Q: How does a nanobody grip a site where an exposed strand edge needs hydrogen-bond partners, aromatic rings need cover, and charged side chains lie in between? The target is a putative cupin domain-containing protein from Pseudomonadota.

Target: MSGNLFAGLPSAPEADEHFEQLHAGAGVRIERIVSTGQCSPPGFWYEQPDDEWVVLLSGSAQLRLADEAAPRMLRPGDWVFIPARARHRVEATDPEQVSVWLAVHLPAATV

Starting nanobody: QVQLVESGGGLVQAGGSLRLSCAASGFTSNDPAMGWYRQAPGKQRELVAAISHHGRIMYADFVEGRFTISRGNAKNTVYLQMNSLSVEDTAVYYCATDKGTYIVFRADYWGQGTQVTVSS

A: It has to match both shape and polarity, since burying a polar group without a partner is costly. All structures and binding effects here, however believable, are computed rather than measured. Numbering is sequential along each chain, not by an antibody scheme.

Q: The first design carries His54Asn/Gly55Phe/Ile57Arg in CDR2. How does it fare?

A: The modelled interface improves, and this becomes the template, the best design so far, on which new mutations are made. Binder position 54 trades contact with target Phe19 for hydrogen bonds to target Glu31 and, through its backbone, Arg29. Arg57 keeps the backbone bonds to target Glu47 and Gln48 and adds contact with Pro49, while Phe55 only grazes Gln48. Binder Ile103 also meets target Phe19. No single mutation can take the credit.

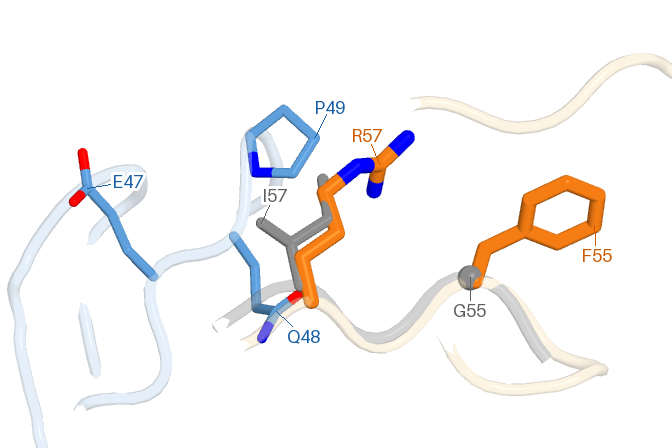
Ile57Arg and Gly55Phe beside target Glu47, Gln48 and Pro49, with old side chains gray, new ones orange and target residues blue. In every panel, a dashed line is a polar contact in that particular model; the text goes by what most predictions agree on, which may be fewer bonds.

Q: What about Arg56Lys, in the same loop?

A: It is expected to be a weaker binder. Lysine still lies against target Phe19 and Tyr46 and pairs with Glu31, but loses the salt bridge to Glu52 and the hydrogen bond to His105. Arginine's broad guanidinium group probably spans partners that an amine cannot.

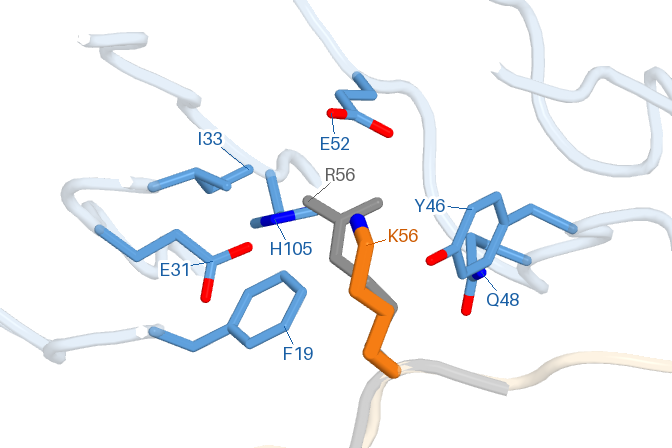
Arg56Lys with target Phe19, Glu31, Tyr46, Glu52 and His105.

Q: And Met58Leu, further along CDR2?

A: It is about level by the score, so methionine stays. Both side chains touch target Phe44 and Tyr46. Leucine exchanges target Pro41 for Trp45, and binder Ile103 leaves target Phe19, so gains and losses may cancel.

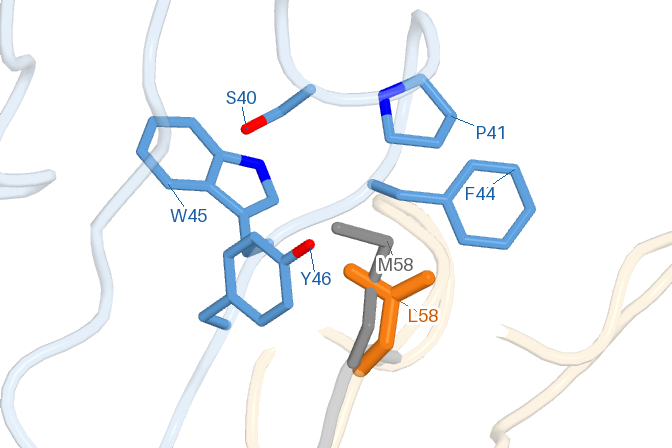
Met58Leu with target Pro41, Phe44, Trp45 and Tyr46.

Q: What does Ile103His do in CDR3?

A: The design is about as likely to bind, by the model, and is not kept. Isoleucine rests on target Phe19 and Tyr46, whereas histidine only brushes Asp16 and Tyr46. That packing seems to contribute little.

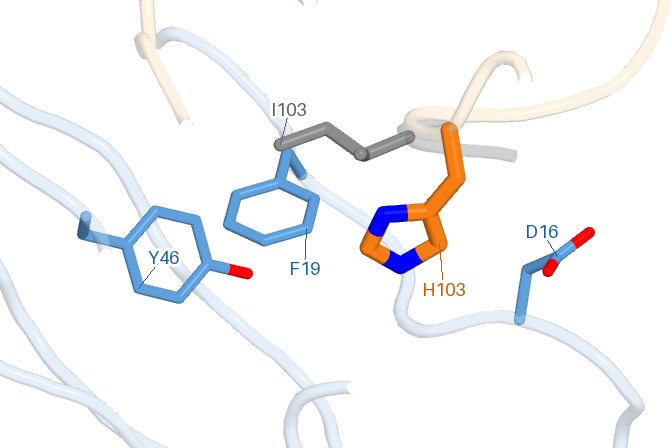
Ile103His with target Asp16, Phe19 and Tyr46.

Q: How does Met58Trp turn out?

A: It is far less likely to bind, by the model. Methionine fits against target Pro41, Phe44 and Tyr46, but with tryptophan the nanobody cannot be placed reliably. The indole may be too bulky, though there is no dependable structure to show it.

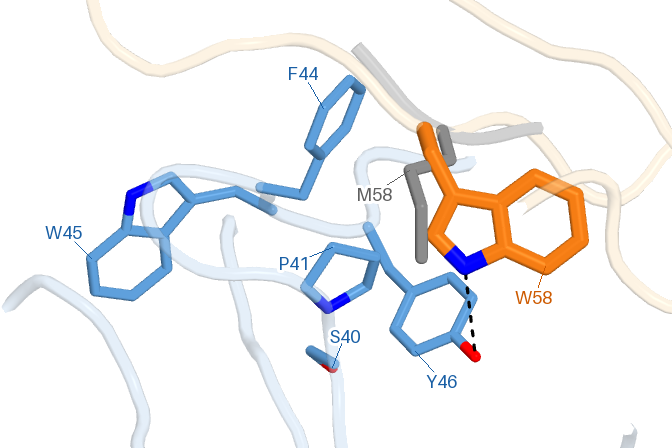
Met58Trp with target Pro41, Phe44, Trp45 and Tyr46.

Q: What comes of Arg57Tyr?

A: The modelled interface deteriorates. Tyrosine keeps the backbone bonds and the contact with target Pro49, and also leans on Gln48. Binder Met58 loses target Pro41, while binder Asn54 and Asp61 gain packing. These contacts do not clearly explain the result; losing a positive charge near target Glu47 might.

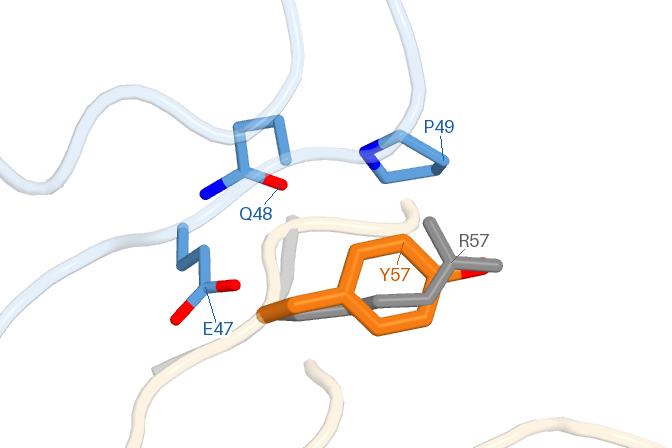
Arg57Tyr with target Glu47, Gln48 and Pro49.

Q: And Arg56Trp?

A: A much weaker binder is expected. Tryptophan touches a broad target patch, including Phe19, Ile33, Tyr46 and His105, and hydrogen-bonds to Glu31, but the salt bridges to Glu31 and Glu52 vanish. Covering those carboxylates without a countercharge probably costs more than the packing returns.

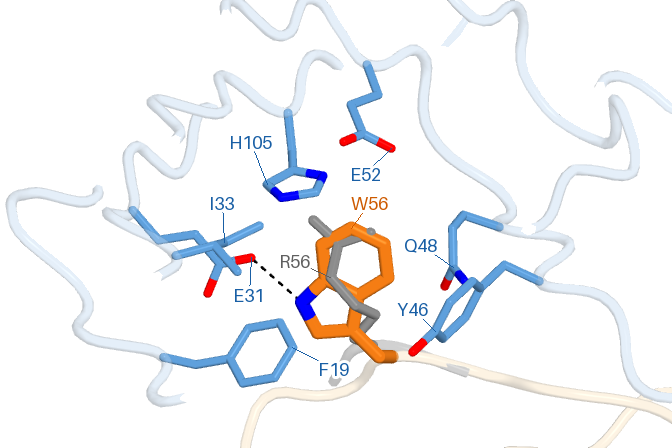
Arg56Trp with target Phe19, Glu31, Ile33, Tyr46, Glu52 and His105.

Q: Where does Arg57Thr land?

A: It is inferior by the score. Threonine keeps the backbone pairing with target Glu47 and adds a hydrogen bond to that residue's backbone, but loses Gln48 and Pro49. It seems too short to cover arginine's ground.

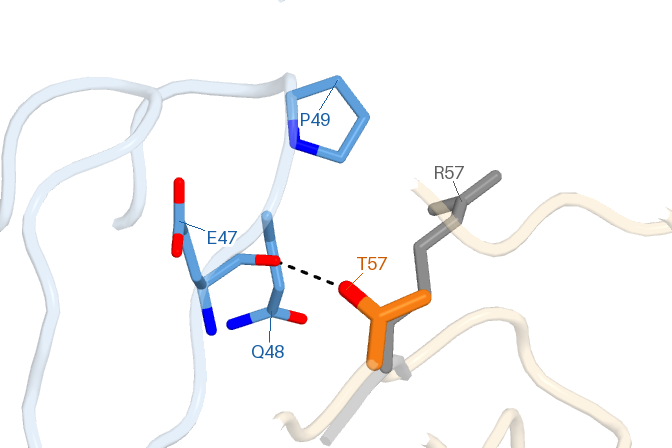
Arg57Thr with target Glu47, Gln48 and Pro49.

Q: What happens with Tyr59Ile, at the end of CDR2?

A: The modelled interface deteriorates sharply. The backbone bond to target Trp45 survives, but the ring's contact with target Glu47 goes, and binder Arg57 pairs with that glutamate. Binder Asn54 loses its bond to target Arg29, and binder Arg56 loses target Phe19 and Glu31, suggesting that the loop shifts.

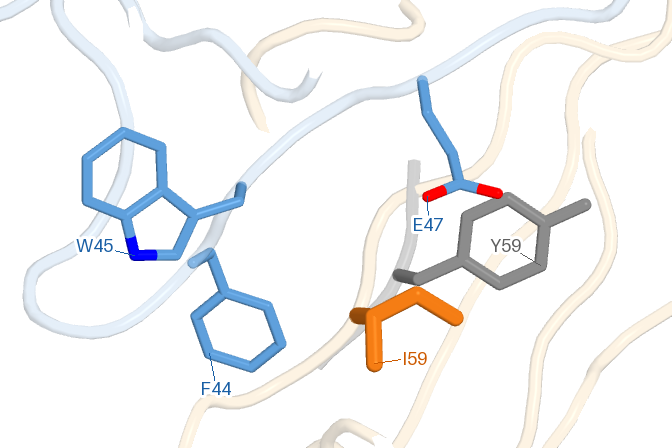
Tyr59Ile with target Phe44, Trp45 and Glu47.

Q: Back in CDR3, what about Ile103Pro?

A: This design is more likely to bind, by the model, and becomes the template. The contacts do not explain it: isoleucine touches target Phe19 and Tyr46, while proline has no lasting partner. Proline restricts the backbone and may favor a useful loop shape.

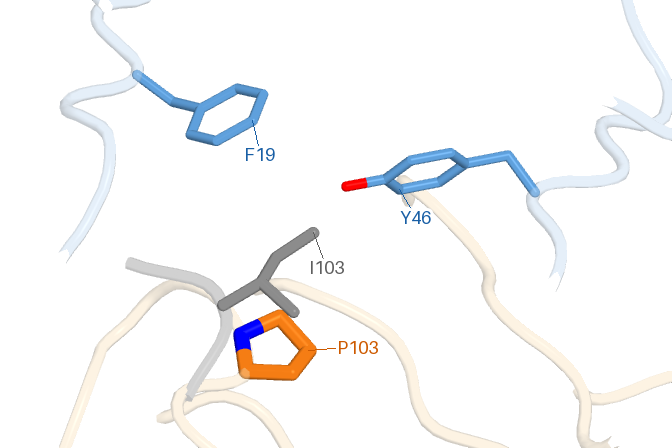
Ile103Pro with target Phe19 and Tyr46.

Q: How does His53Tyr, in CDR2, compare with that template?

A: By the score, it is inferior. Histidine makes no consistent target contact. Tyrosine reaches the backbone of target Phe19 with a hydrogen bond, but binder Val104 comes off target Asp16. The new bond may come at the price of disturbing CDR3.

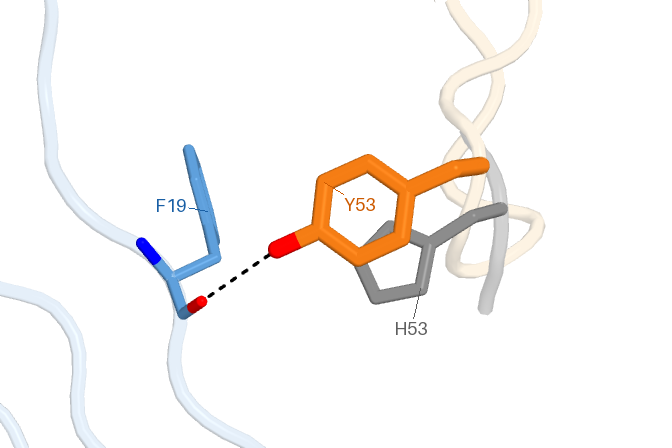
His53Tyr with target Phe19.

Q: And Tyr102Asn in CDR3?

A: It is less likely to bind, by the model. Tyrosine lies against target Phe19, whereas asparagine only skims Asp16. Binder Val104 and Phe105 also lose target Asp16 and Pro41, respectively, so the ring may help seat the loop.

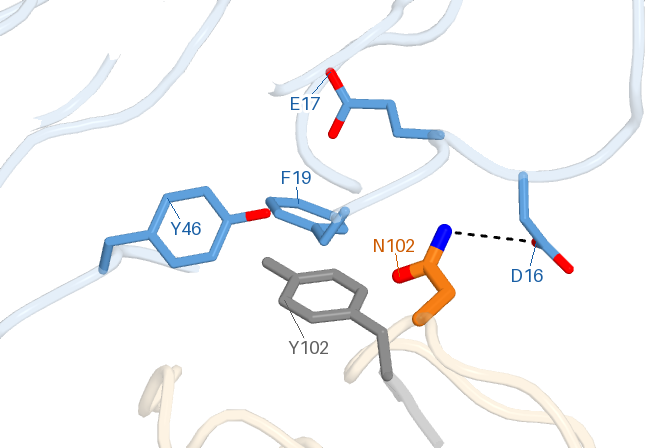
Tyr102Asn with target Asp16, Glu17, Phe19 and Tyr46.

Q: What does Tyr59Val give?

A: It is far inferior by the score. Like isoleucine, valine keeps the backbone bond to target Trp45 but no longer covers Glu47. Here CDR3 also loses packing against target Asp16 and Pro41. Both replacements suit a strand, so the missing tyrosine ring is the likely common cause.

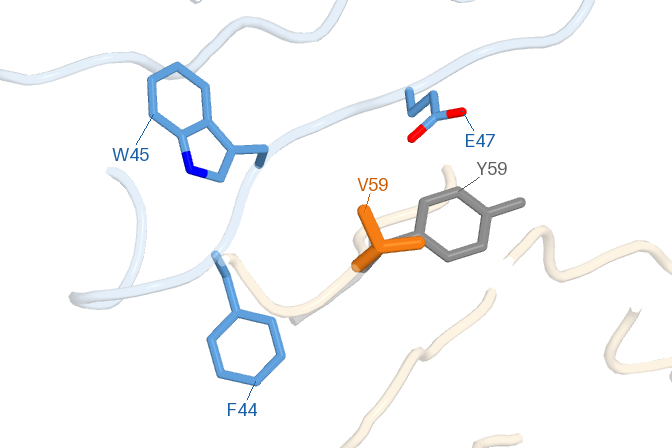
Tyr59Val with target Phe44, Trp45 and Glu47.

Q: What does Met58Leu do on the current template?

A: It is expected to be a stronger binder, and leucine joins the template. Here methionine touches only target Tyr46, while leucine reaches Phe44, Trp45 and Tyr46. The same mutation is neutral alongside binder Ile103, where methionine has broader contact, so its value appears to depend on the background.

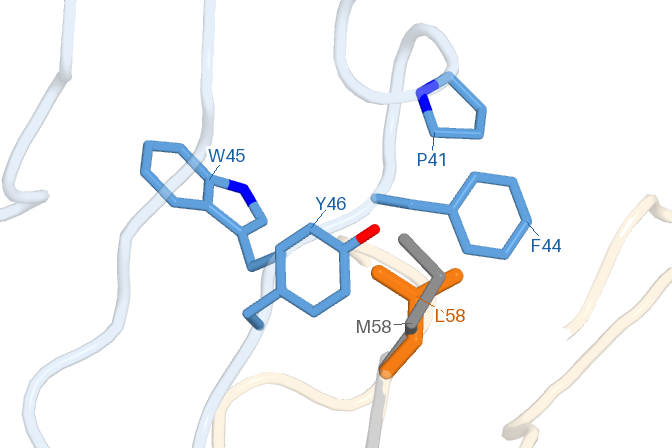
Met58Leu with target Pro41, Phe44, Trp45 and Tyr46.

Q: How about Ser29Asn/Thr101Arg/Val104Tyr, across CDR1 and CDR3?

A: The modelled interface deteriorates. Binder positions 29 and 101 have no persistent target contact before or after. Tyr104 stays on target Asp16 and hydrogen-bonds to the backbone of Glu17. Binder Phe105 gains target Phe44, but binder Arg56 loses target Tyr46. This design alone cannot assign blame.

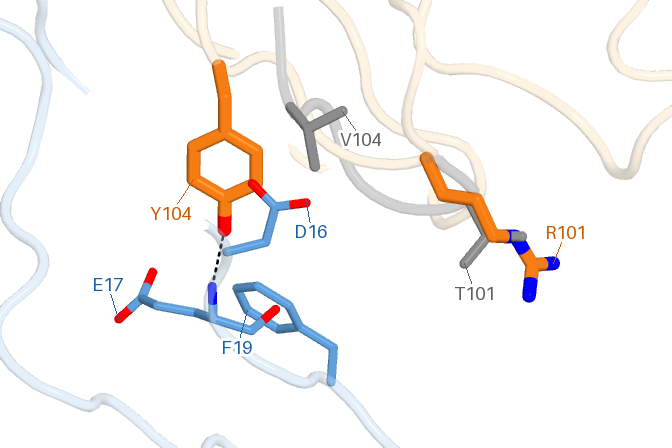
Val104Tyr and Thr101Arg with target Asp16, Glu17 and Phe19.

Q: And Val104Tyr by itself?

A: A weaker binder is expected. Tyrosine leaves target Asp16 for Pro41 and the backbone of Cys39, while binder Phe105 loses its hold on Pro41. The ring sits differently in the two designs and helps in neither, suggesting that compact valine fits better.

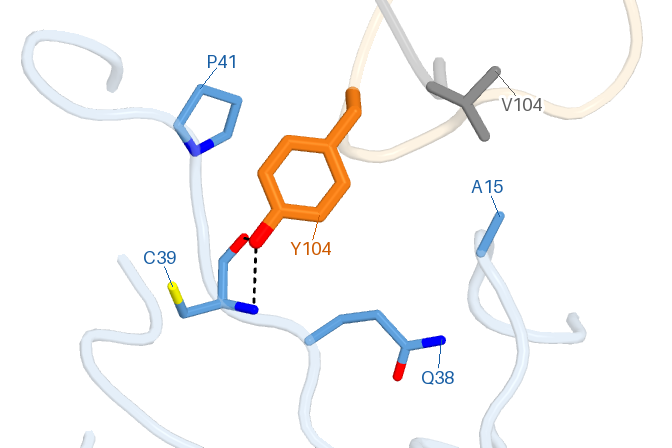
Val104Tyr, with the old binder laid onto the new pose, beside target Ala15, Gln38, Cys39 and Pro41.

Q: What is the result of Asn54Thr/Arg57Glu/Arg106Lys, across CDR2 and CDR3?

A: The design is much less likely to bind, by the model. Thr54 preserves the bonds to target Arg29 and Glu31. Glu57 keeps its backbone bonds and pairs with target Arg85, but leaves Pro49 and brings negative charge near Glu47. Lys106 lacks arginine's salt bridge to target Asp16, which binder Val104 also leaves, though binder Pro103 gains target Pro41. Either arginine replacement could be costly, but neither is isolated.

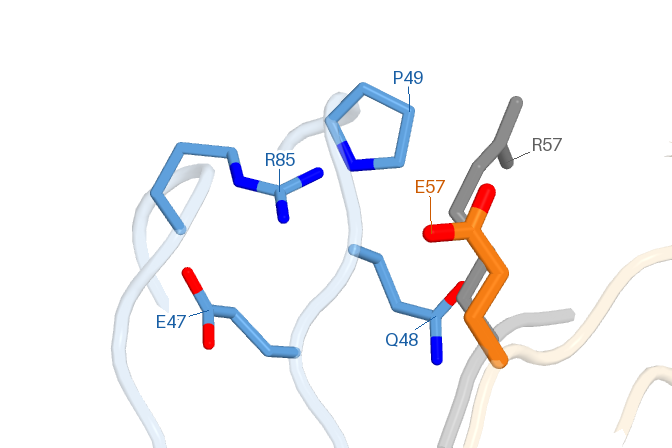
Arg57Glu with target Glu47, Gln48, Pro49 and Arg85.

Q: Which design is best overall?

A: The one carrying His54Asn/Gly55Phe/Ile57Arg/Met58Leu/Ile103Pro. It is far superior to the start by the score, and its interface is predicted with confidence.

Final nanobody: QVQLVESGGGLVQAGGSLRLSCAASGFTSNDPAMGWYRQAPGKQRELVAAISHNFRRLYADFVEGRFTISRGNAKNTVYLQMNSLSVEDTAVYYCATDKGTYPVFRADYWGQGTQVTVSS

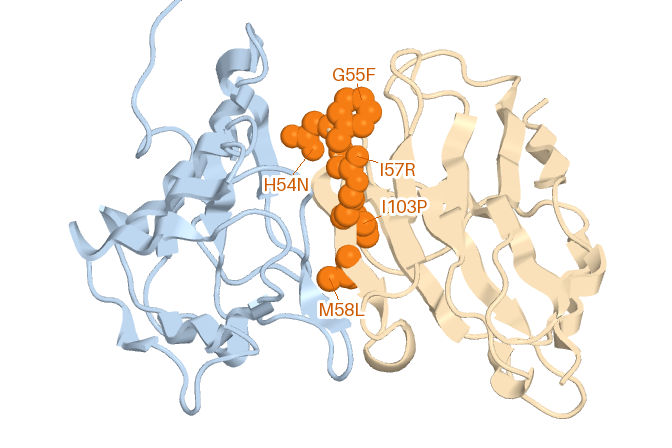
The whole final complex, with the target pale blue, the binder pale orange and side chains that differ from the start as orange spheres.

Q: What does this target want from a binder?

A: The predictions favor an interface built on CDR2 and the adjoining framework, with the backbones of binder residues 57, 59 and 61 paired to target Glu47, Trp45 and Gly43. Binder Leu47 and Ala60 cover target Phe44, and binder Asp61 pairs with target Arg87, though these three are never varied.

Among binder side chains, they favor arginine at 56 for target Glu31 and Glu52, long, positive arginine at 57 along target Pro49, and tyrosine at 59 over target Glu47. Position 58 suits a medium hydrophobic residue, preferably leucine when proline occupies 103, and polar Asn54 offers target Glu31 a hydrogen bond. In CDR3, aromatic Tyr102 and Phe105 meet target Phe19 and Pro41, while Val104 and Arg106 engage target Asp16.

The predictions argue most strongly against tryptophan at 56 or 58 and branched aliphatic residues at 59. They also disfavor lysine at 56, the tested replacements for Arg57, asparagine at 102, and tyrosine at 53 or 104. An added contact is a poor guide here unless the existing charge pairs and packing survive it.